Changing a nanobody's interface with bacterial methylglyoxal synthase

The starting design was a nanobody (VHH) docked against a mostly helical patch of bacterial methylglyoxal synthase. All structures and binding outcomes here came from computation, and none was measured.

Target: MRAPGGIQRPRARFDSGVRTVQTRQRLAIIAHDGKKADLVAFATFNRSRLSEYELVATGATGDLLRDKVGLDVESVTPGPHGGDVQIASRVVEGEVDAVIFLVDPLDKHPHDPDIQTLLRICNVRNVPLATNIATADVLISSPLLEGLRVAS

Starting design: QVQLQESGGGSVQAGGSLTLSCAASGYTEDYPIMGWFRQAPGKENEGVAAITIGSGTTTYADSVKGRFTISRDNAKDTVYLRMNSLKPEDTAIYYCASLELRGGRRDDIDYWGQGTQVTVSS

Folding the sequences together gives this model.
Amino acid sequence: MRAPGGIQRPRARFDSGVRTVQTRQRLAIIAHDGKKADLVAFATFNRSRLSEYELVATGATGDLLRDKVGLDVESVTPGPHGGDVQIASRVVEGEVDAVIFLVDPLDKHPHDPDIQTLLRICNVRNVPLATNIATADVLISSPLLEGLRVAS
Amino acid sequence: QVQLQESGGGSVQAGGSLTLSCAASGYTEDYPIMGWFRQAPGKENEGVAAITIGSGTTTYADSVKGRFTISRDNAKDTVYLRMNSLKPEDTAIYYCASLELRGGRRDDIDYWGQGTQVTVSS
């Protein structure tokens, strides 16, 4: 009754030492603890679309996506300032094409990721950012994002 | 242990409506997501709709958006799936499921009902 484990997309093939890189868009995913249930439900029902991306997530979020949804996800290692800082660093370096950061507006826990830094960086780098399920649904279904998957 | 019992299945003409219900017993606070899945003959199991218990956020498969509505009785451990504008392609066994978020990297137990048949004739 349960779907098979993680789904992988083919990487670009290599031949003759010349690399023809076919890159999927790189999607970063973060969720506050209070939004992890929403994320799992969303990802379960959008598994085929999400599997078309190279996924990176914070540790606990990545565990859920792998274990509960069966997606192939790279987890960043938390640094002294948390995994959200590592995601933000990737956005600064141009290594992430879109971000889903599900924010719990009632969460005042000191150790939950702070959206403000990532919001600023995504605005500076012009990287799409979804902060709720409705926006995330639009984002992963958008023809604009689908077109960018091929151009990278 | 959580037990899930579906009801409300049956036969209906295309364009008709049905409402499924799923009653949970033995529920624990570790299962914050309830949802519906379906399996048609010769096809893989697919998700239909889900609702998160805490936020009440709903998610739908593309094939049912605009036609199906999932809801929950706030006072009960009961989830409903209202199915409108039914098509023959909606014919399937519908399963209620409850998903546990607390679980490591192992196969954690998800709870599934026994299923209820929905048949939509043209």

Numbering runs sequentially along each chain rather than following an antibody scheme. The binder's P32 and I33 (CDR1) and L101 (CDR3) covered a nonpolar strip formed by target A37, V40 and A41. In CDR2, T52, S55 and T57 hydrogen bonded to target D38, while A50, T59 and framework F37 lay against target F45. Binder E100 made a backbone hydrogen bond with target K68.

1. R to Q at position 105 and D to N at position 108, both in CDR3, left predicted binding about the same. Q105 lost a faint contact with target D67, while N108 settled against target K68. Neither original charge seemed important, and the changes were not kept.

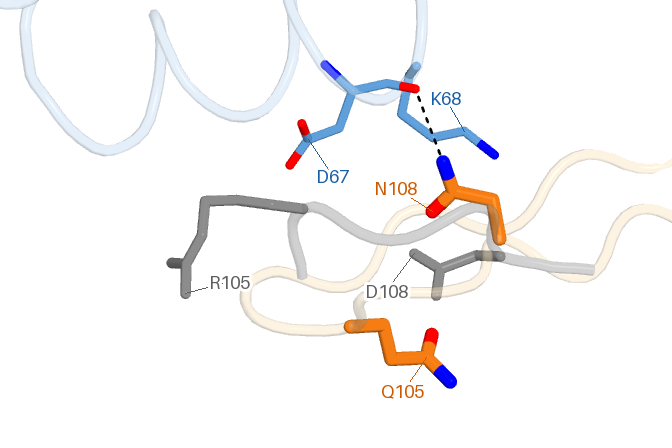
Changes at 105 and 108 near target D67 and K68, with old side chains gray, new ones orange and target residues blue. Dashes in these pictures mark polar contacts in a single prediction; the description keeps to bonds found in a majority of the models.

2. T to V at position 52 with I to K at position 109 gave a better predicted binder, which became the working design. Valine, shaped like threonine but lacking its hydroxyl, gave up the hydrogen bond yet still rested on target A37 and D38. K109 in CDR3 made no lasting contact, but neighboring D110 gained a salt bridge with target K68. Either change could have been responsible.

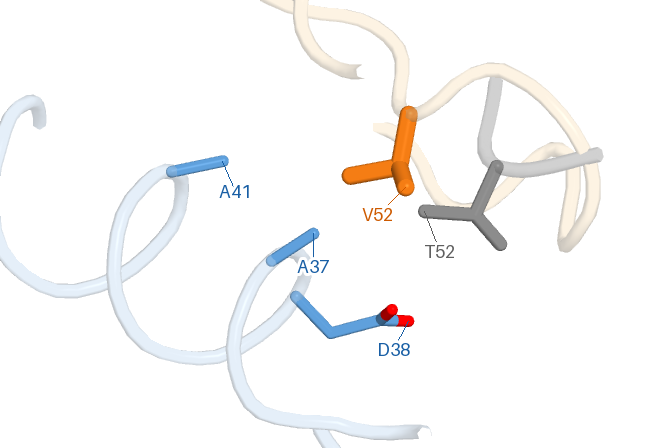
T to V at position 52, with target A37, D38 and A41.

3. I to M at position 33 with S to R at position 55 was predicted to bind far worse. No reliable pose emerged, so the new contacts were unknown. Long, flexible side chains may have disrupted I33's fit on the nonpolar strip or S55's hydrogen bond to target D38.

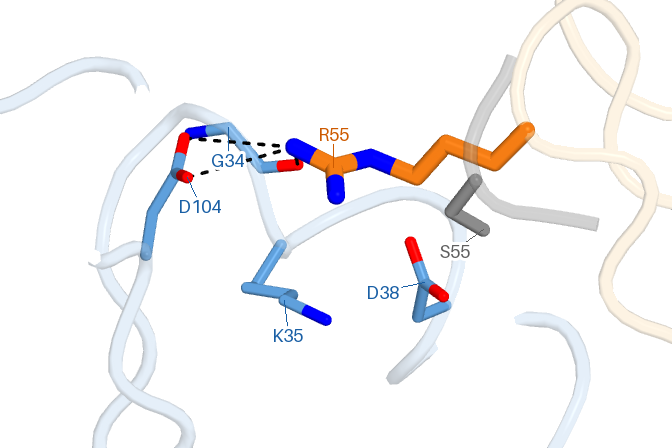
S to R at position 55, with target K35, D38 and D104.

4. T to I at position 58 with R to G at position 105 was computed to be roughly neutral and was not retained. Position 58 in CDR2 lost a glancing contact with target I133. G105 formed a backbone-to-backbone hydrogen bond with target D67, without evident net benefit.

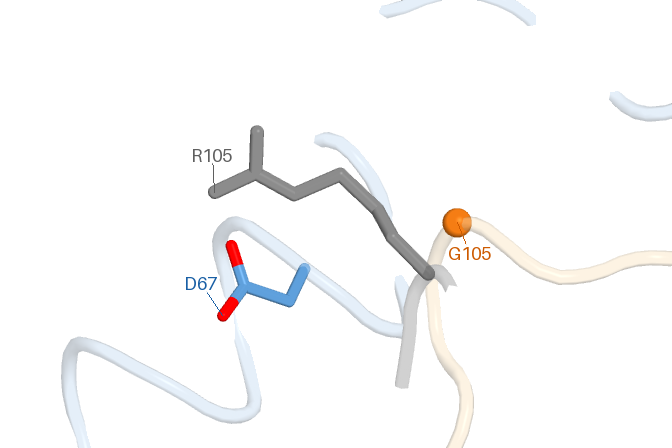
R to G at position 105, beside target D67.

5. I to M at position 33 with D to K at position 110 made a far poorer predicted binder. Methionine still covered the nonpolar strip, but the charge reversal removed the salt bridge to target K68, a plausible cause. Binder F37 also lost contact with target T44.

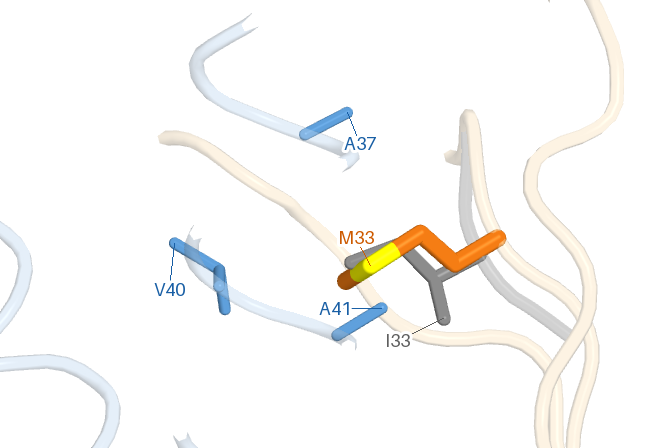
I to M at position 33, with target A37, V40 and A41.

6. E to V at position 100 with L to F at position 101 was computed to be unfavorable. Phenylalanine kept leucine's contacts with target K36, A37, V40 and L64. Target K68, however, lost both the backbone hydrogen bond with position 100 and the salt bridge with binder D110, which may explain the decline.

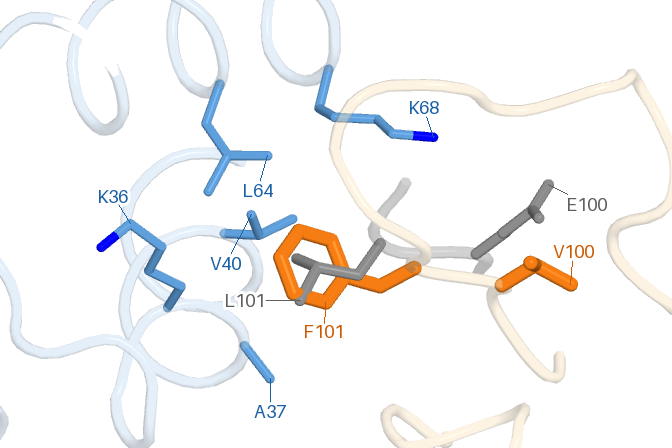
Changes at 100 and 101, with target K36, A37, V40, L64 and K68.

7. V to L at position 52, S to G at position 55 and L to M at position 101 together were predicted to bind far worse. The variant could not be placed with confidence. Glycine lacks the hydroxyl that serine offered target D38, but all three changes altered interface residues, so the cause stayed open.

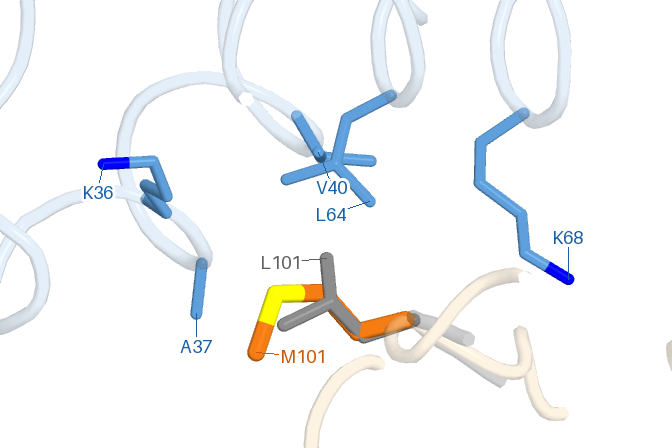
L to M at position 101, with target K36, A37, V40 and L64.

8. S to E at position 55 with E to W at position 100 was computed to be strongly unfavorable. W100 preserved the backbone bond with target K68. E55 gained a salt bridge to target K35 but sat near the acidic target residues D38 and D104, where repulsion probably outweighed that gain. Binder L101 also left target K36.

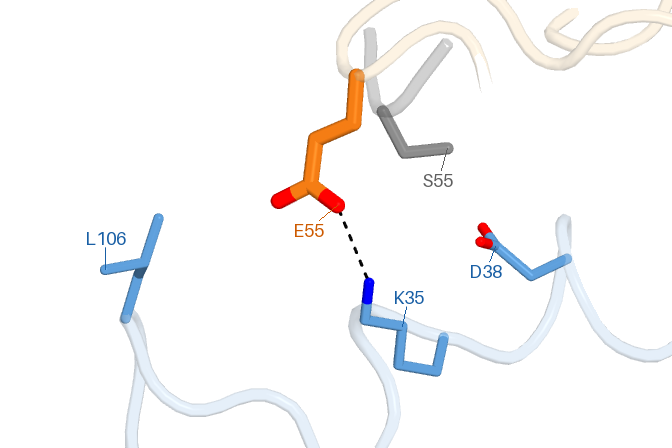
S to E at position 55, with target K35, D38 and L106.

9. I to F at position 33 with V to I at position 52 produced a much poorer predicted binder. I52 kept valine's partners, but F33 lost target A37 and the pose shifted. Binder F37, T57 and T59 came off target F45, I133 and F42, respectively, suggesting that extra central bulk displaced the surrounding contacts.

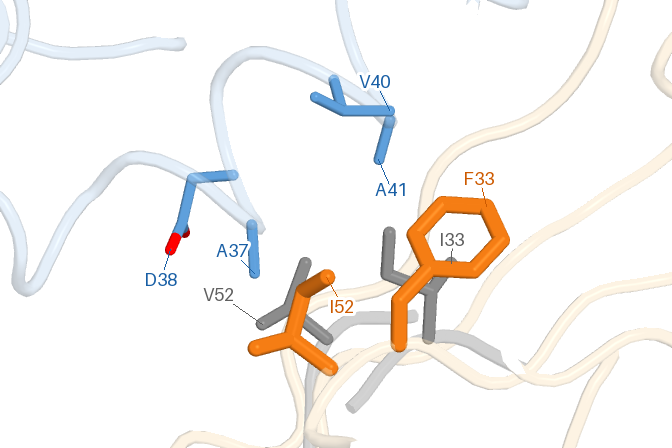
Changes at 33 and 52, with target A37, D38, V40 and A41.

10. A to W at position 50, R to Y at position 105 and D to E at position 110 were predicted to bind far worse in combination. There was no trustworthy pose to inspect. Alanine had fitted directly against target F45, so tryptophan may have lacked room, though lengthening the acid paired with target K68 could also have mattered.

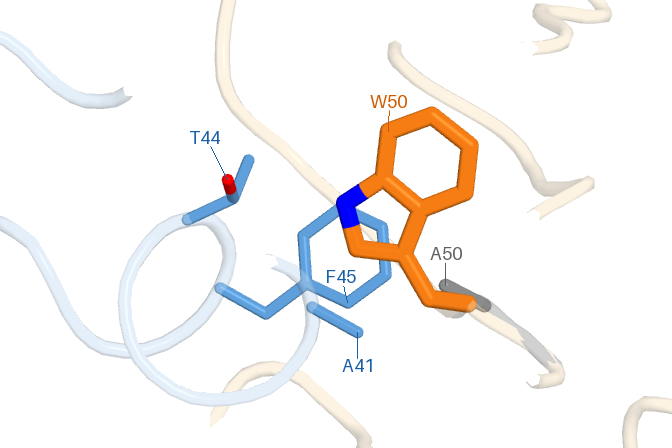
A to W at position 50, with target A41, T44 and F45.

11. P to M at position 32, A to Y at position 50 and L to W at position 101 gave a far poorer predicted binder. Its placement was again uncertain. Each change enlarged a residue already touching the target, around A37 or F45, making crowding a reasonable guess.

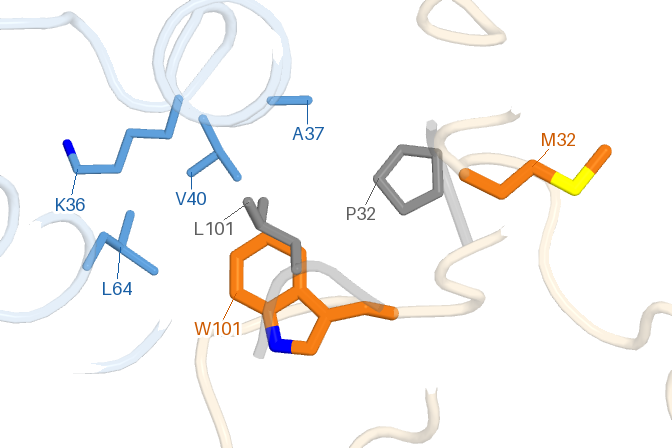
Changes at 32 and 101 laid onto the earlier pose, with target K36, A37, V40 and L64.

12. Y to I at position 31, T to Y at position 57 and R to G at position 105 were computed to be favorable, and all entered the working design. Y57 traded threonine's hydrogen bond for broad packing across target D38, A41, F42 and I133. I31 in CDR1 stayed off the target, and G105 only brushed target D67 and K68. The pose shifted, loosening contacts from binder P32, I33 and F37. The ring's wider coverage may have compensated, although it was never tested alone.

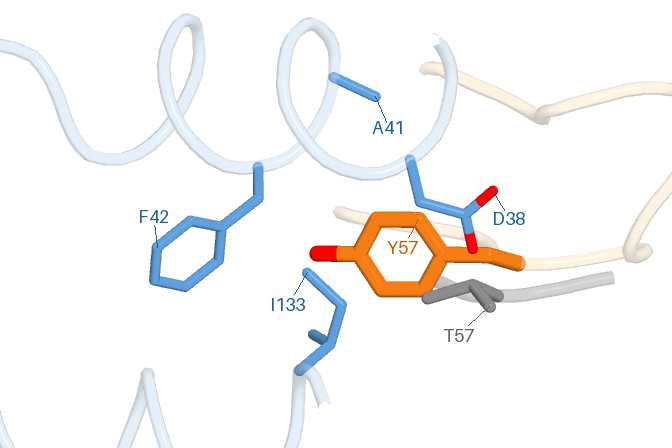
T to Y at position 57, with target D38, A41, F42 and I133.

13. V to H at position 52, Y to W at position 57 and D to V at position 108 made a much poorer predicted binder. In a shifted pose, H52 scarcely reached target D38, and binder S55 lost its bond to it. W57 hydrogen bonded there but abandoned target A41 and F42. New V108 contacts with target K36, A37, L64 and K68 apparently could not offset the disturbed CDR2.

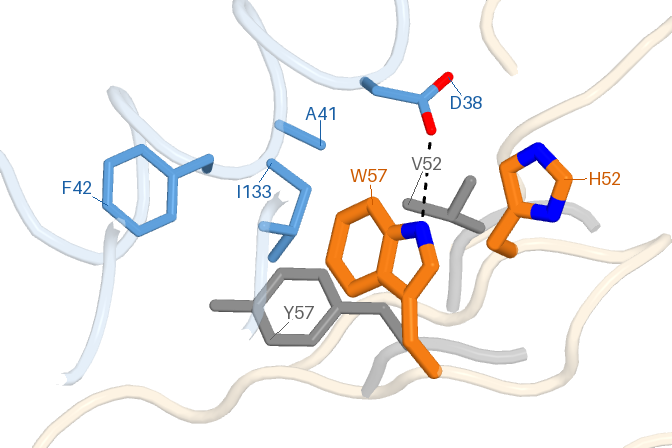
Changes at 52 and 57, with the old binder laid onto the new pose beside target D38, A41, F42 and I133.

14. L to Q at position 101, D to E at position 110 and Y to R at position 111 were computed to be highly unfavorable. Polar Q101 lost leucine's packing on target A37, V40 and L64. E110 kept its charge but only grazed target K68, suggesting that the salt bridge depended on side chain length. Position 111 made no stable contact before or after.

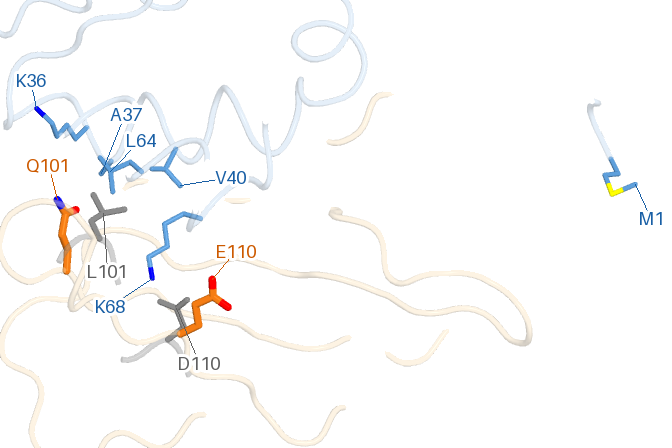
Changes at 101 and 110, with target M1, A37, V40, L64 and K68.

15. Y to D at position 57, T to E at position 59 and G to H at position 105 yielded a variant predicted to bind worse. D57 replaced aromatic packing with a negative charge beside target D38, the likeliest cost. E59 kept target A41 and F45 and added F42, while H105 stayed peripheral.

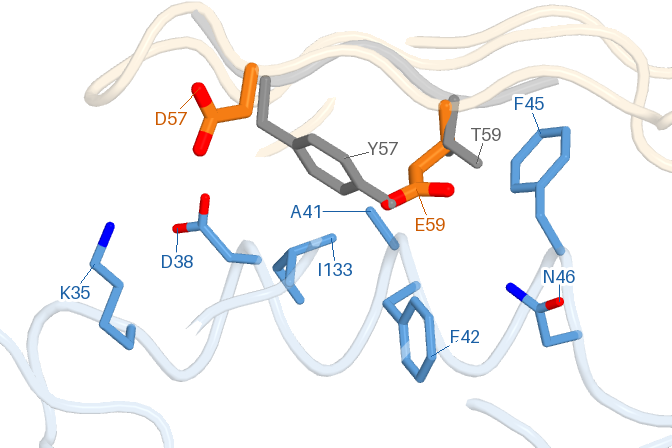
Changes at 57 and 59, with target D38, A41, F42, F45 and I133.

16. L to Y at position 101, G to K at position 105 and D to M at position 110 gave a far poorer predicted binder. Y101 merely skimmed target K36 and L64, and neither K105 nor M110 held a contact. Target K68 lost its salt bridge and its backbone bond with binder E100, so CDR3 appeared to lose both nonpolar and polar anchors.

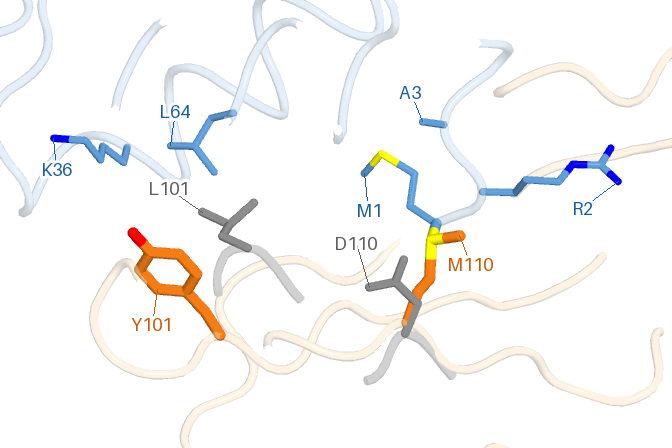
Changes at 101 and 110, with the old binder laid onto the new pose beside target M1, K36 and L64.

17. I to T at position 33 with G to I at position 104 was predicted to bind much worse. The pose moved, and I104 in CDR3 filled out against target D63, L64 and D67. The smaller, more polar T33 lost target V40 and hardly reached A37, suggesting that added packing at the edge could not replace packing at the center.

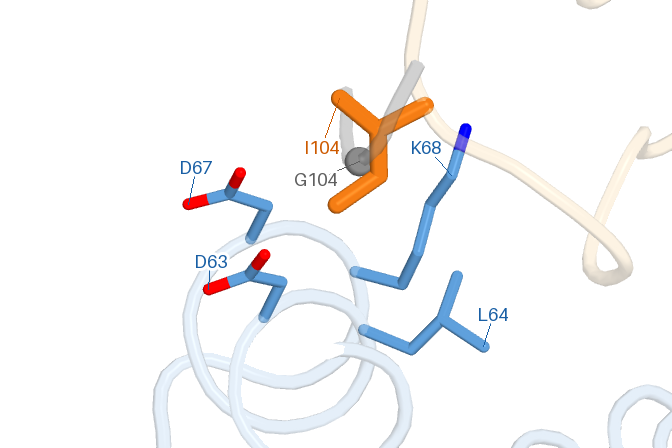
G to I at position 104, with target D63, L64, D67 and K68.

18. P to A at position 32 with D to S at position 108 gave a better predicted binder and was kept. A32, like the proline, only grazed target A37, and S108 came lightly against target L64 and K68. Elsewhere, binder I33 regained target A41 and binder L99 settled on target V40 and K68, although binder E100 lost its backbone bond and L101 left target V40. The benefit may have come indirectly, through loop rearrangement.

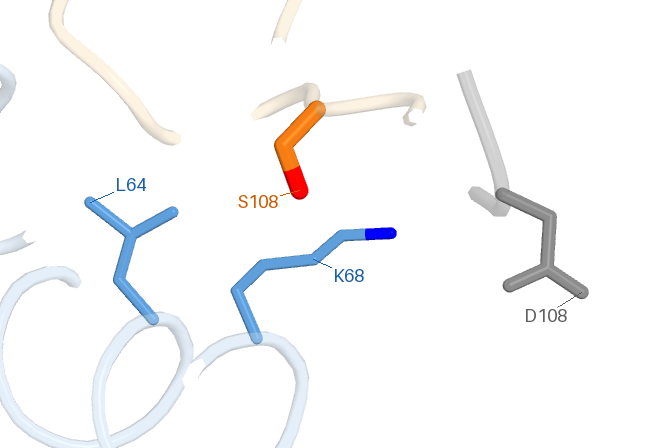
D to S at position 108, with the old binder laid onto the new pose beside target L64 and K68.

The best design was variant 18, which also carried the changes from variants 2 and 12. It was predicted to bind far better than the start, with a confidently modelled interface.

Final design: QVQLQESGGGSVQAGGSLTLSCAASGYTEDIAIMGWFRQAPGKENEGVAAIVIGSGYTTYADSVKGRFTISRDNAKDTVYLRMNSLKPEDTAIYYCASLELRGGGRDSKDYWGQGTQVTVSS

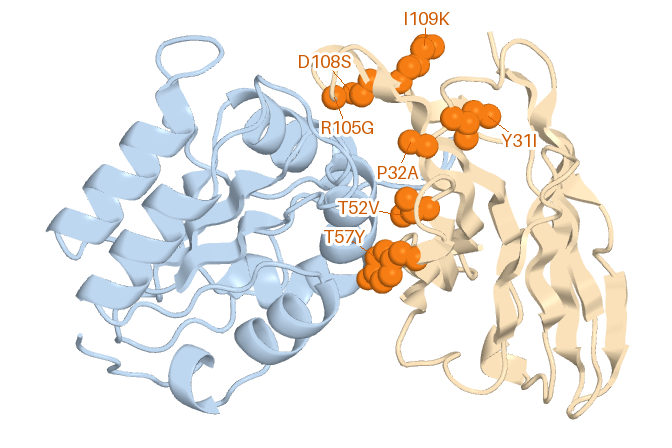
The final complex, with the target pale blue, the binder pale orange and changed side chains as orange spheres.

Because changes always came in groups, the preferences at single positions are inferences. The predictions favored medium aliphatic side chains, I33 and L101, on the target helix around A37, with binder L99 helping to cover target V40. In CDR2 they favored small A50 against target F45, compact V52 and hydrogen-bonding S55 at target D38, and aromatic Y57 reaching target F42 and I133. The short acid D110 suited target K68. Framework F37, N45, Y95 and W112 also contacted the target's N-terminus, though none was varied.

The predictions argued against extra bulk at binder positions 33, 50, 52 and 101, polar replacements at 33 and 101, acids beside target D38, and replacing S55 or D110. Peripheral binder positions such as 31, 105, 108 and 109 offered more freedom.